Minibinder variants against ribosomal protein uS8

The target is small ribosomal subunit protein uS8 from Nitratidesulfovibrio vulgaris.

Target sequence: MLTDPIADMLTRIRNAHLALHKEVSVPRSKMKESLAAILKQEGYIEDVATEEGSIKLTLKYFKGKPVISGLKRVSKPGRRVYVGMHEIPKVQNGLGICILSTSRGVMDGNSAHESKVGGELLCEIW

Starting binder sequence: QSPIETFVDSVRIALRIFREDVRGVLESGGLSRREKRRRIRALLRFFIRKVRNDLEDAEAALRQ

Predicted structure:
């Protein structure tokens, strides 16, 4: 039983980076598709492909090191973290991003601030 | 802290954010009355979804 599918996705990415794999697959969901799309848009992964039942992420490396330096699961089942638009953190002094679930969709912290909405702070990437 | 207390704390925070977001929509000068209504409905649905998730978390914790 998978109690935190987002944490599972982040762990699979982390493990794939440690093994220097070019790709990693995760079970498909609308939430994970949204997260993957943001990672690609922000330049943290090379590509995203949807397959039947899974999402294939093409991982991005620069000079032999993962472009993603860190991944943090913030809000978890049993310990949800909600923030208002003025409480959205600035990850790594602006060099990283956070991703929120909001009433207007899943988006990065800058987009949520520009949209003047708060939400559930899902994760941080840097 | 008990699962019930965790539930109440989480809902309290979600309600504060819901109120802040609704105020922002109502104070917006660039939105029509129809658009304000649509956004407020979406905020309410989002808030209800958060409460349901918090309740499910609490029920799972109590089932242990």
């Amino acid at each position: 039983m998978l109690t935190d599918p987002i944490a599972d996705m982040l762990t699979r990415i982390r493990n794939a980076h440690l093994a220097l794999h070019k790709e990693v697959s995760v079970p498909r969901s609308k939430m994970k598709e949204s997260l993957a799309a943001i990672l690609k848009q922000e330049g943290y992964i090379e590509d995203v492909a949807t397959e039947e039942g899974s999402i294939k992420l093409t991982l991005k490396y620069f000079k032999g090191k993962p472009v993603i330096s860190g991944l943090k699961r913030v809000s978890k089942p049993g310990r949800r973290v909600y923030v208002g638009m003025h409480e959205i953190p600035k990850v790594q002094n602006g060099l990283g991003i956070c991703i929120l679930s909001t009433s207007r969709g899943v988006m990065d912290g800058n987009s949520a601030h520009e949209s003047k909405v708060g939400g559930e702070l899902l994760c941080e990437i840097w | 802290q008990s699962p019930i207390e965790t539930f109440v704390d989480s809902v309290r925070i979600a309600l504060r954010i819901f109120r802040e977001d609704v105020r922002g929509v109502l104070e917006s000068g660039g939105l029509s009355r129809r658009e304000k209504r649509r956004r407020i409905r979406a905020l309410l649905r989002f808030f209800i979804r958060k409460v349901r998730n918090d309740l499910e978390d609490a029920e799972a914790a109590l089932r242990q």

Every structure described here is computed rather than measured, as is every gain, loss or lack of effect.

The first design applies D57Q to the starting binder, which serves as the initial reference. Asp57, in the binder's second helix, rests against the target's Pro77 and Gly78, hydrogen bonds to the Gly78 backbone and forms a salt bridge with Arg80. The change is predicted to diminish binding greatly and is dropped. The variant cannot be placed reliably on the target. Glutamine is longer and uncharged, so it probably gives up both the salt bridge and the close fit to this loop.

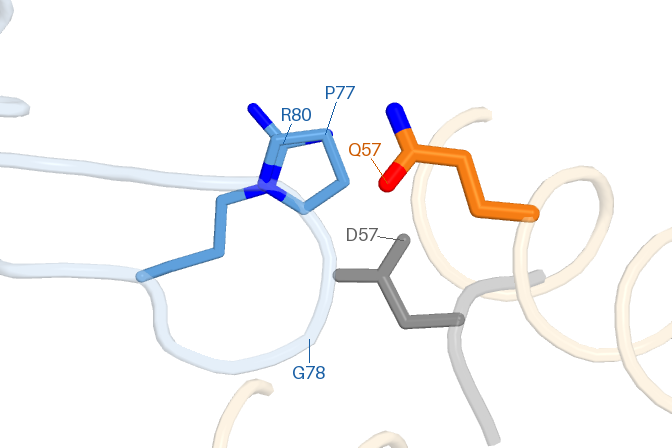
D57Q, with the old side chain in gray, the new one in orange, and target residues Pro77, Gly78 and Arg80 in blue. In every panel, a dashed line is a polar contact in that particular model; the description keeps to bonds found in a majority of the models.

S10N alters a serine in the binder's first helix that only grazes the target's Arg80 and Tyr82. This design ranks better and becomes the reference. Asn10 lies against Tyr82, suggesting that the somewhat larger side chain reaches a surface that serine leaves mostly uncovered.

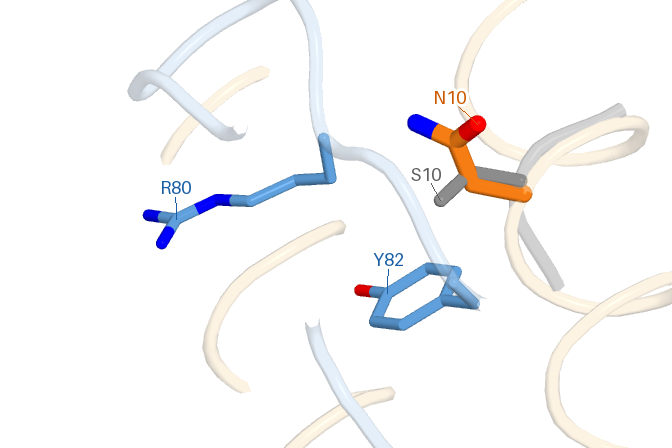
S10N beside target residues Arg80 and Tyr82.

D57I puts isoleucine in place of the binder aspartate that meets the target's Pro77, Gly78 and Arg80. It is predicted to destabilize the complex severely, so Asp57 stays. No dependable binding arrangement emerges, plausibly because a hydrocarbon side chain can supply neither the hydrogen bond nor the charge pairing.

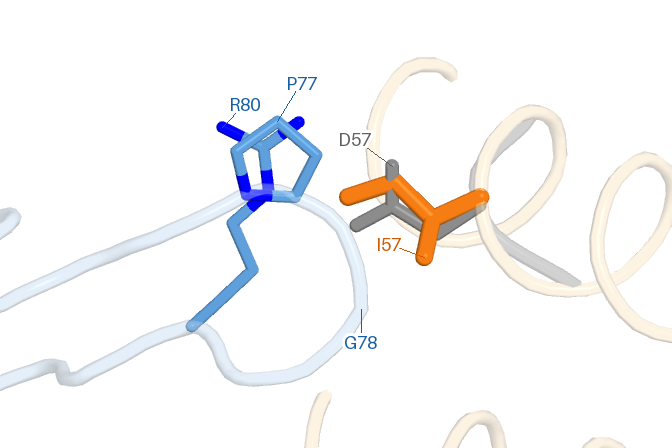
D57I laid onto the reference pose, with target residues Pro77, Gly78 and Arg80.

R16E reverses the charge of Arg16, in the binder's first helix, which forms a salt bridge with the target's Glu87. The design ranks far worse than the reference and is set aside. Its position on the target is uncertain, but the likely cause is that an attractive pair has become two carboxylates that repel each other.

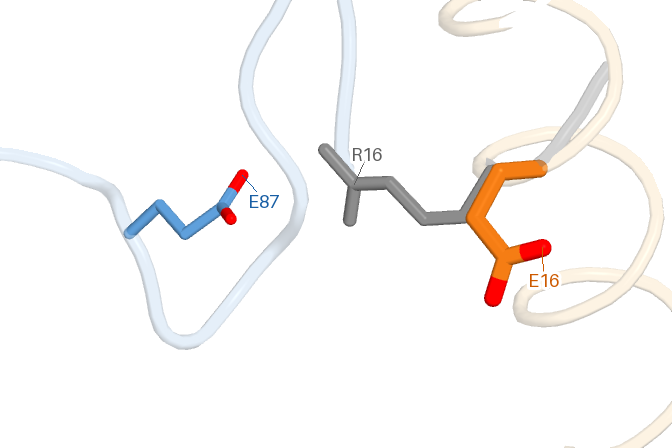
R16E laid onto the reference pose, with target residue Glu87.

I13M exchanges a branched side chain in the first helix, in contact with the target's Tyr82, for a more flexible one. Predicted binding is essentially unchanged, and the reference keeps Ile13. Met13 still touches Tyr82, although the binder's Asn10 and Asp54 no longer pack against that ring and its Ile17 loses contact with the target's Gly84. These small rearrangements appear to cost little.

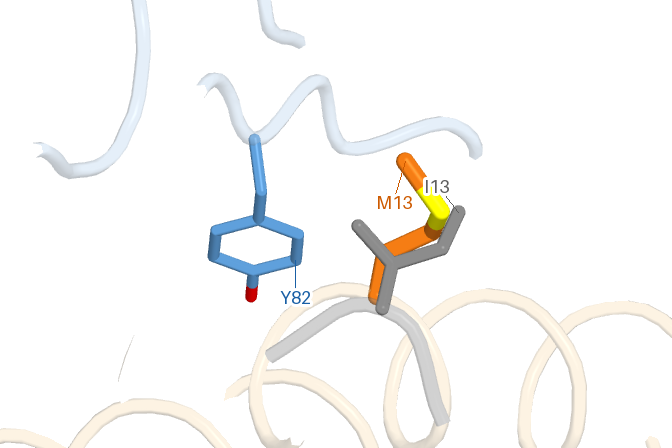
I13M next to target residue Tyr82.

D57Y introduces an aromatic ring where the binder's aspartate engages Pro77, Gly78 and Arg80 of the target. A large drop in binding is predicted, and the change is not kept. The modelled complex is too uncertain to assign contacts. Tyrosine lacks the negative charge, and its hydroxyl probably sits too far out to reproduce the bond to Gly78.

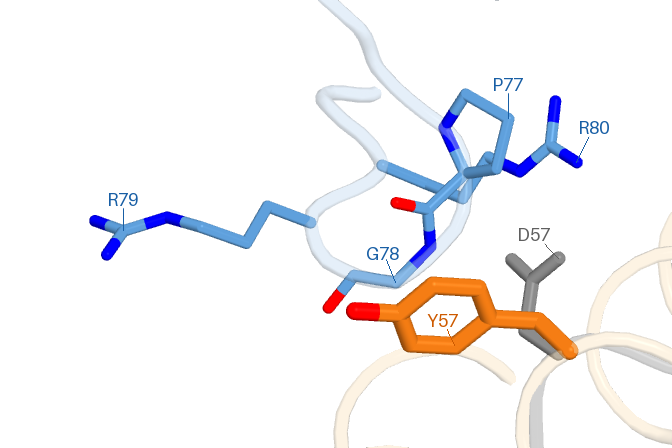
D57Y laid onto the reference pose, with target residues Pro77, Gly78, Arg79 and Arg80.

D21P affects the binder's first helix, where Asp21 touches the target's Val117 and hydrogen bonds to the backbone of Gly118. This design ranks far worse, leaving the reference as it is. It has no well-defined placement on the target. Proline cannot make that side-chain hydrogen bond and also lacks the backbone NH that a helix uses, so either loss could be responsible.

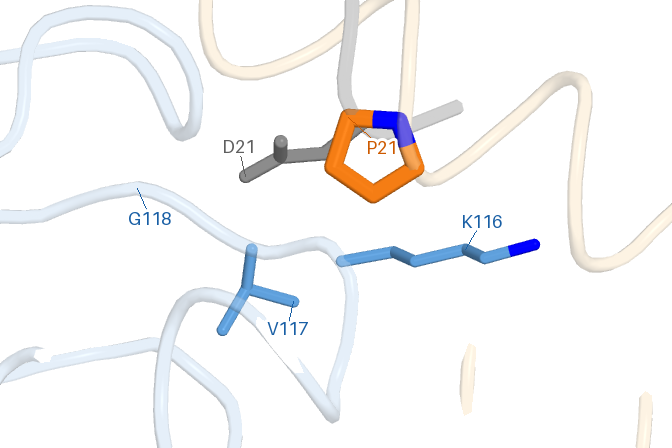
D21P with target residues Lys116, Val117 and Gly118.

N53D adds a negative charge to the second helix at Asn53, which makes only glancing contact with the target's Arg80. The change is predicted to boost binding greatly and joins S10N in the reference. The contacts do not explain this: the one new feature is that Asp53 lies near the target's Glu120, a like charge. Longer-range attraction to Arg80, or to basic residues on the binder's own helix, is a possible reason.

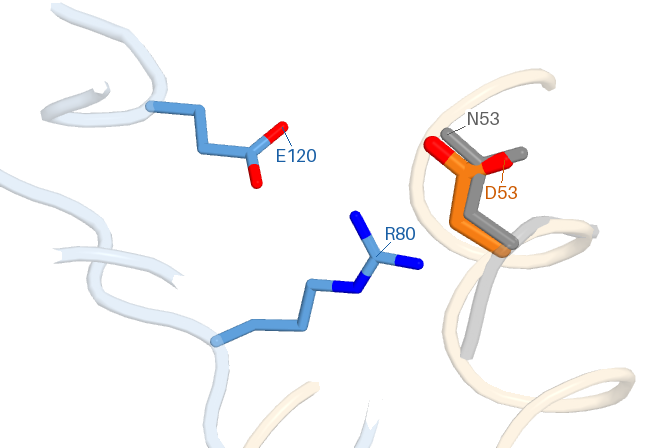
N53D with target residues Arg80 and Glu120.

D57E keeps the charge of the binder's Asp57 but adds a methylene to the side chain that contacts the target's Pro77, Gly78 and Arg80. Against the updated reference it ranks far worse and is discarded. Even with a carboxylate present, no trustworthy bound structure results. Taken with the glutamine, isoleucine and tyrosine variants, this suggests that the loop needs an acidic group at the short reach of aspartate.

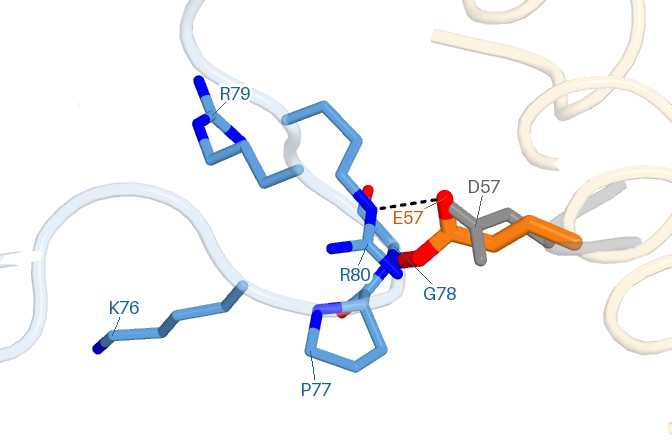
D57E with target residues Lys76, Pro77, Gly78, Arg79 and Arg80.

R49S shortens a second-helix arginine that just brushes the target's Thr102. The predicted effect is neutral, and Arg49 remains. Ser49 has no consistent contact with the target, which fits a peripheral position where the arginine contributes little.

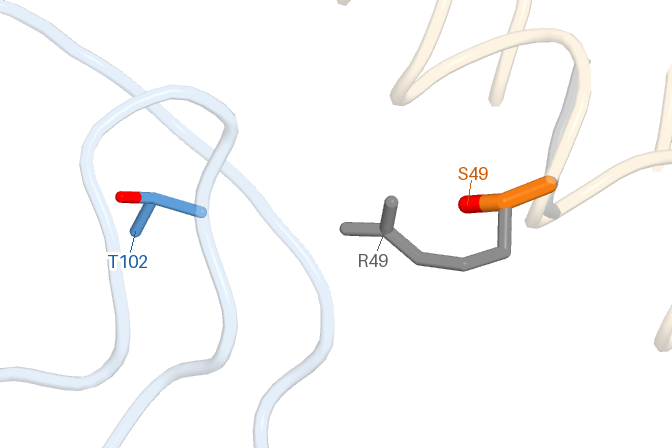
R49S with target residue Thr102.

A14L enlarges Ala14, whose methyl group projects from the first helix onto the target's Tyr82. It is predicted to stabilize the complex and is carried forward with S10N and N53D. Leu14 also sits against Tyr82, while the binder's neighboring Ile13 loses its contact there. The larger hydrophobic side chain probably covers the ring more fully.

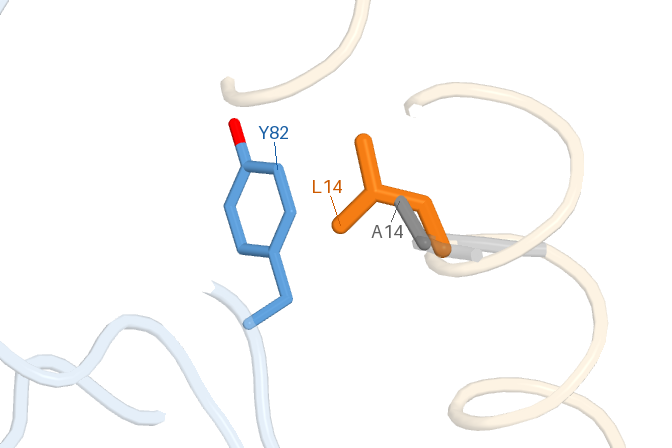
A14L beside target residue Tyr82.

F46T replaces the second-helix phenylalanine that spans the target's Ser101, Thr102, Ser103 and Gly119. The design ranks worse, so Phe46 is retained. Of those residues Thr46 reaches only Ser103, and a new hydrogen bond from the binder's Lys50 to Ser101 evidently does not make up the difference. A broad, flat ring seems to suit this patch of small target residues.

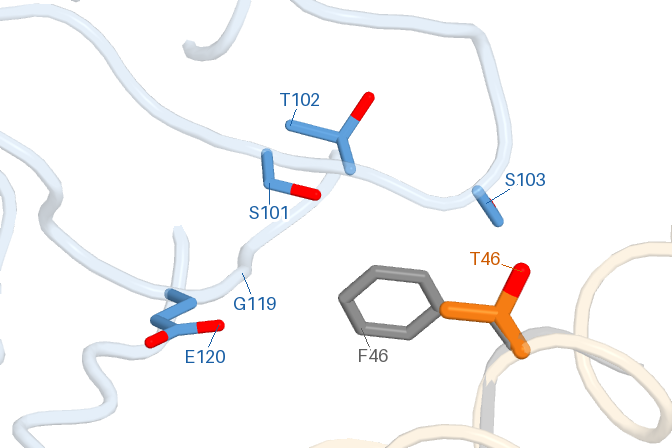
F46T with target residues Ser101, Thr102, Ser103, Gly119 and Glu120.

L14I moves the branch point of the binder's Leu14, which leans on the target's Tyr82. The two designs rank about equally, and leucine stays. Ile14 maintains the Tyr82 contact, while the binder's Lys50 gains a hydrogen bond to the target's Ser101 and its Asp54 comes against the target's Arg80. Hydrophobic bulk appears to matter more here than exact shape.

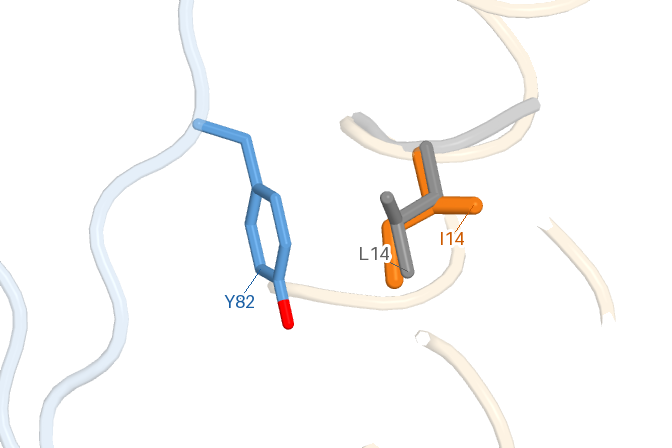
L14I beside target residue Tyr82.

L43G removes the side chain of Leu43, a second-helix residue in contact with the target's Ser103. Little change in binding is predicted, and the reference stands. Gly43 hardly reaches Ser103, so that contact seems dispensable. Elsewhere, the binder's Ile13 regains the target's Tyr82 and its Ile17 loses Gly84. One like-charge pairing also replaces another, as binder Lys50 nears target Arg80 and binder Asp53 is no longer close to target Glu120.

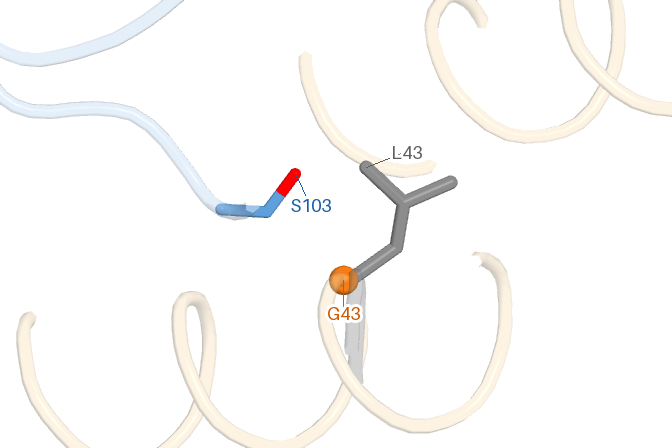
L43G with target residue Ser103.

F46L keeps binder position 46 hydrophobic but removes the ring that covers the target's Ser101, Thr102, Ser103 and Gly119. This is predicted to diminish binding sharply and is not adopted. Leu46 touches only Ser103. Contacts on the binder's first helix shift too: Asn10 hydrogen bonds to the target's Arg80 backbone and Ile13 meets Tyr82 and Val83, but Ile17 loses Tyr82 and Gly84, and Asp21 loses Val117. Since leucine and threonine both fall short, the ring's coverage probably counts for more than hydrophobicity alone.

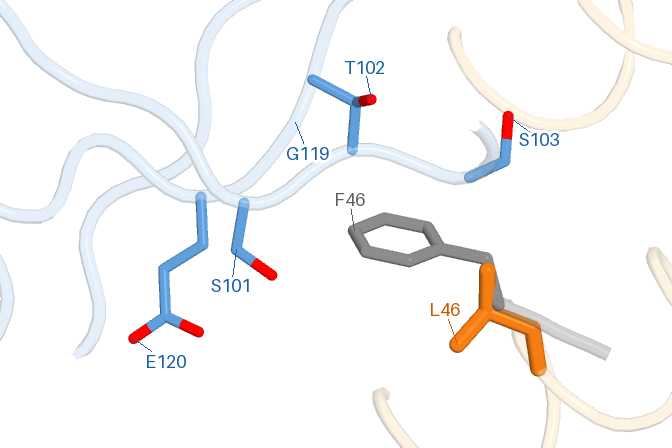
F46L with target residues Ser101, Thr102, Ser103, Gly119 and Glu120.

D21E lengthens the binder aspartate that lies against the target's Val117 and bonds to the Gly118 backbone. It ranks about level with the reference, which keeps Asp21. Glu21 preserves both interactions. On the binder, Ile13 gains contact with the target's Tyr82, Lys50 gains a hydrogen bond to Ser101, and Ile17 loses contact with Gly118. Unlike position 57, this site apparently has room for either acid.

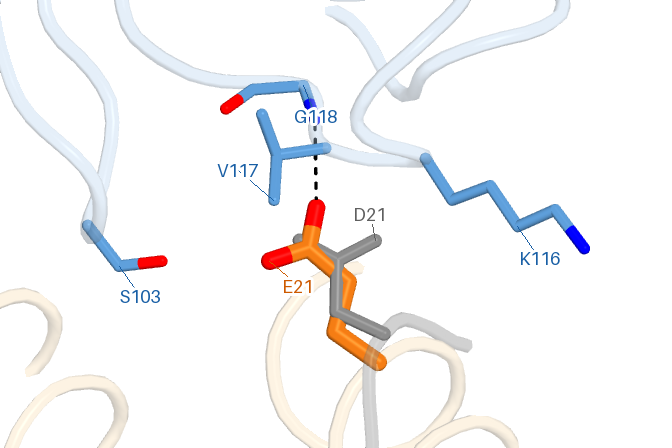
D21E with target residues Ser103, Lys116, Val117 and Gly118.

The best design overall carries S10N, A14L and N53D. It ranks far better than the starting binder, and its interface is predicted with confidence.

Final binder sequence: QSPIETFVDNVRILLRIFREDVRGVLESGGLSRREKRRRIRALLRFFIRKVRDDLEDAEAALRQ

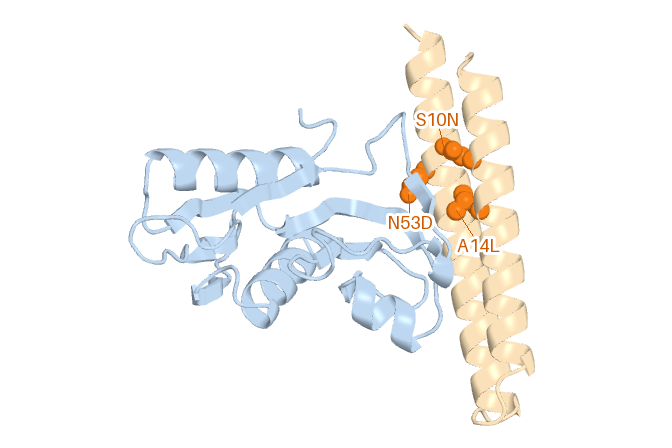
The whole final complex, with the target in pale blue, the binder in pale orange and the side chains changed by S10N, A14L and N53D as orange spheres.

The predictions favor a binder that surrounds the target's Tyr82 from both helices. Asparagine ranks above serine at binder position 10, and position 14 prefers leucine to alanine, with isoleucine doing about as well as leucine. The binder's Ile17, Lys50 and Asp54 complete this cluster, with Lys50 also pairing with the target's Glu120, though none of them is varied here. Beyond it, the favored binder has aspartate at 57 for the target's Gly78 and Arg80, arginine at 16 opposite Glu87, and phenylalanine at 46 across Ser101 to Ser103 and Gly119. Either acid serves at 21 to meet the Gly118 backbone, and aspartate is strongly preferred to asparagine at 53, for reasons the contacts leave open.

Binder positions 13, 43 and 49 tolerate the substitutions tried. The predictions argue against replacing Asp57, even with glutamate, and against a negative charge at 16, proline at 21, or a smaller, nonaromatic side chain at 46.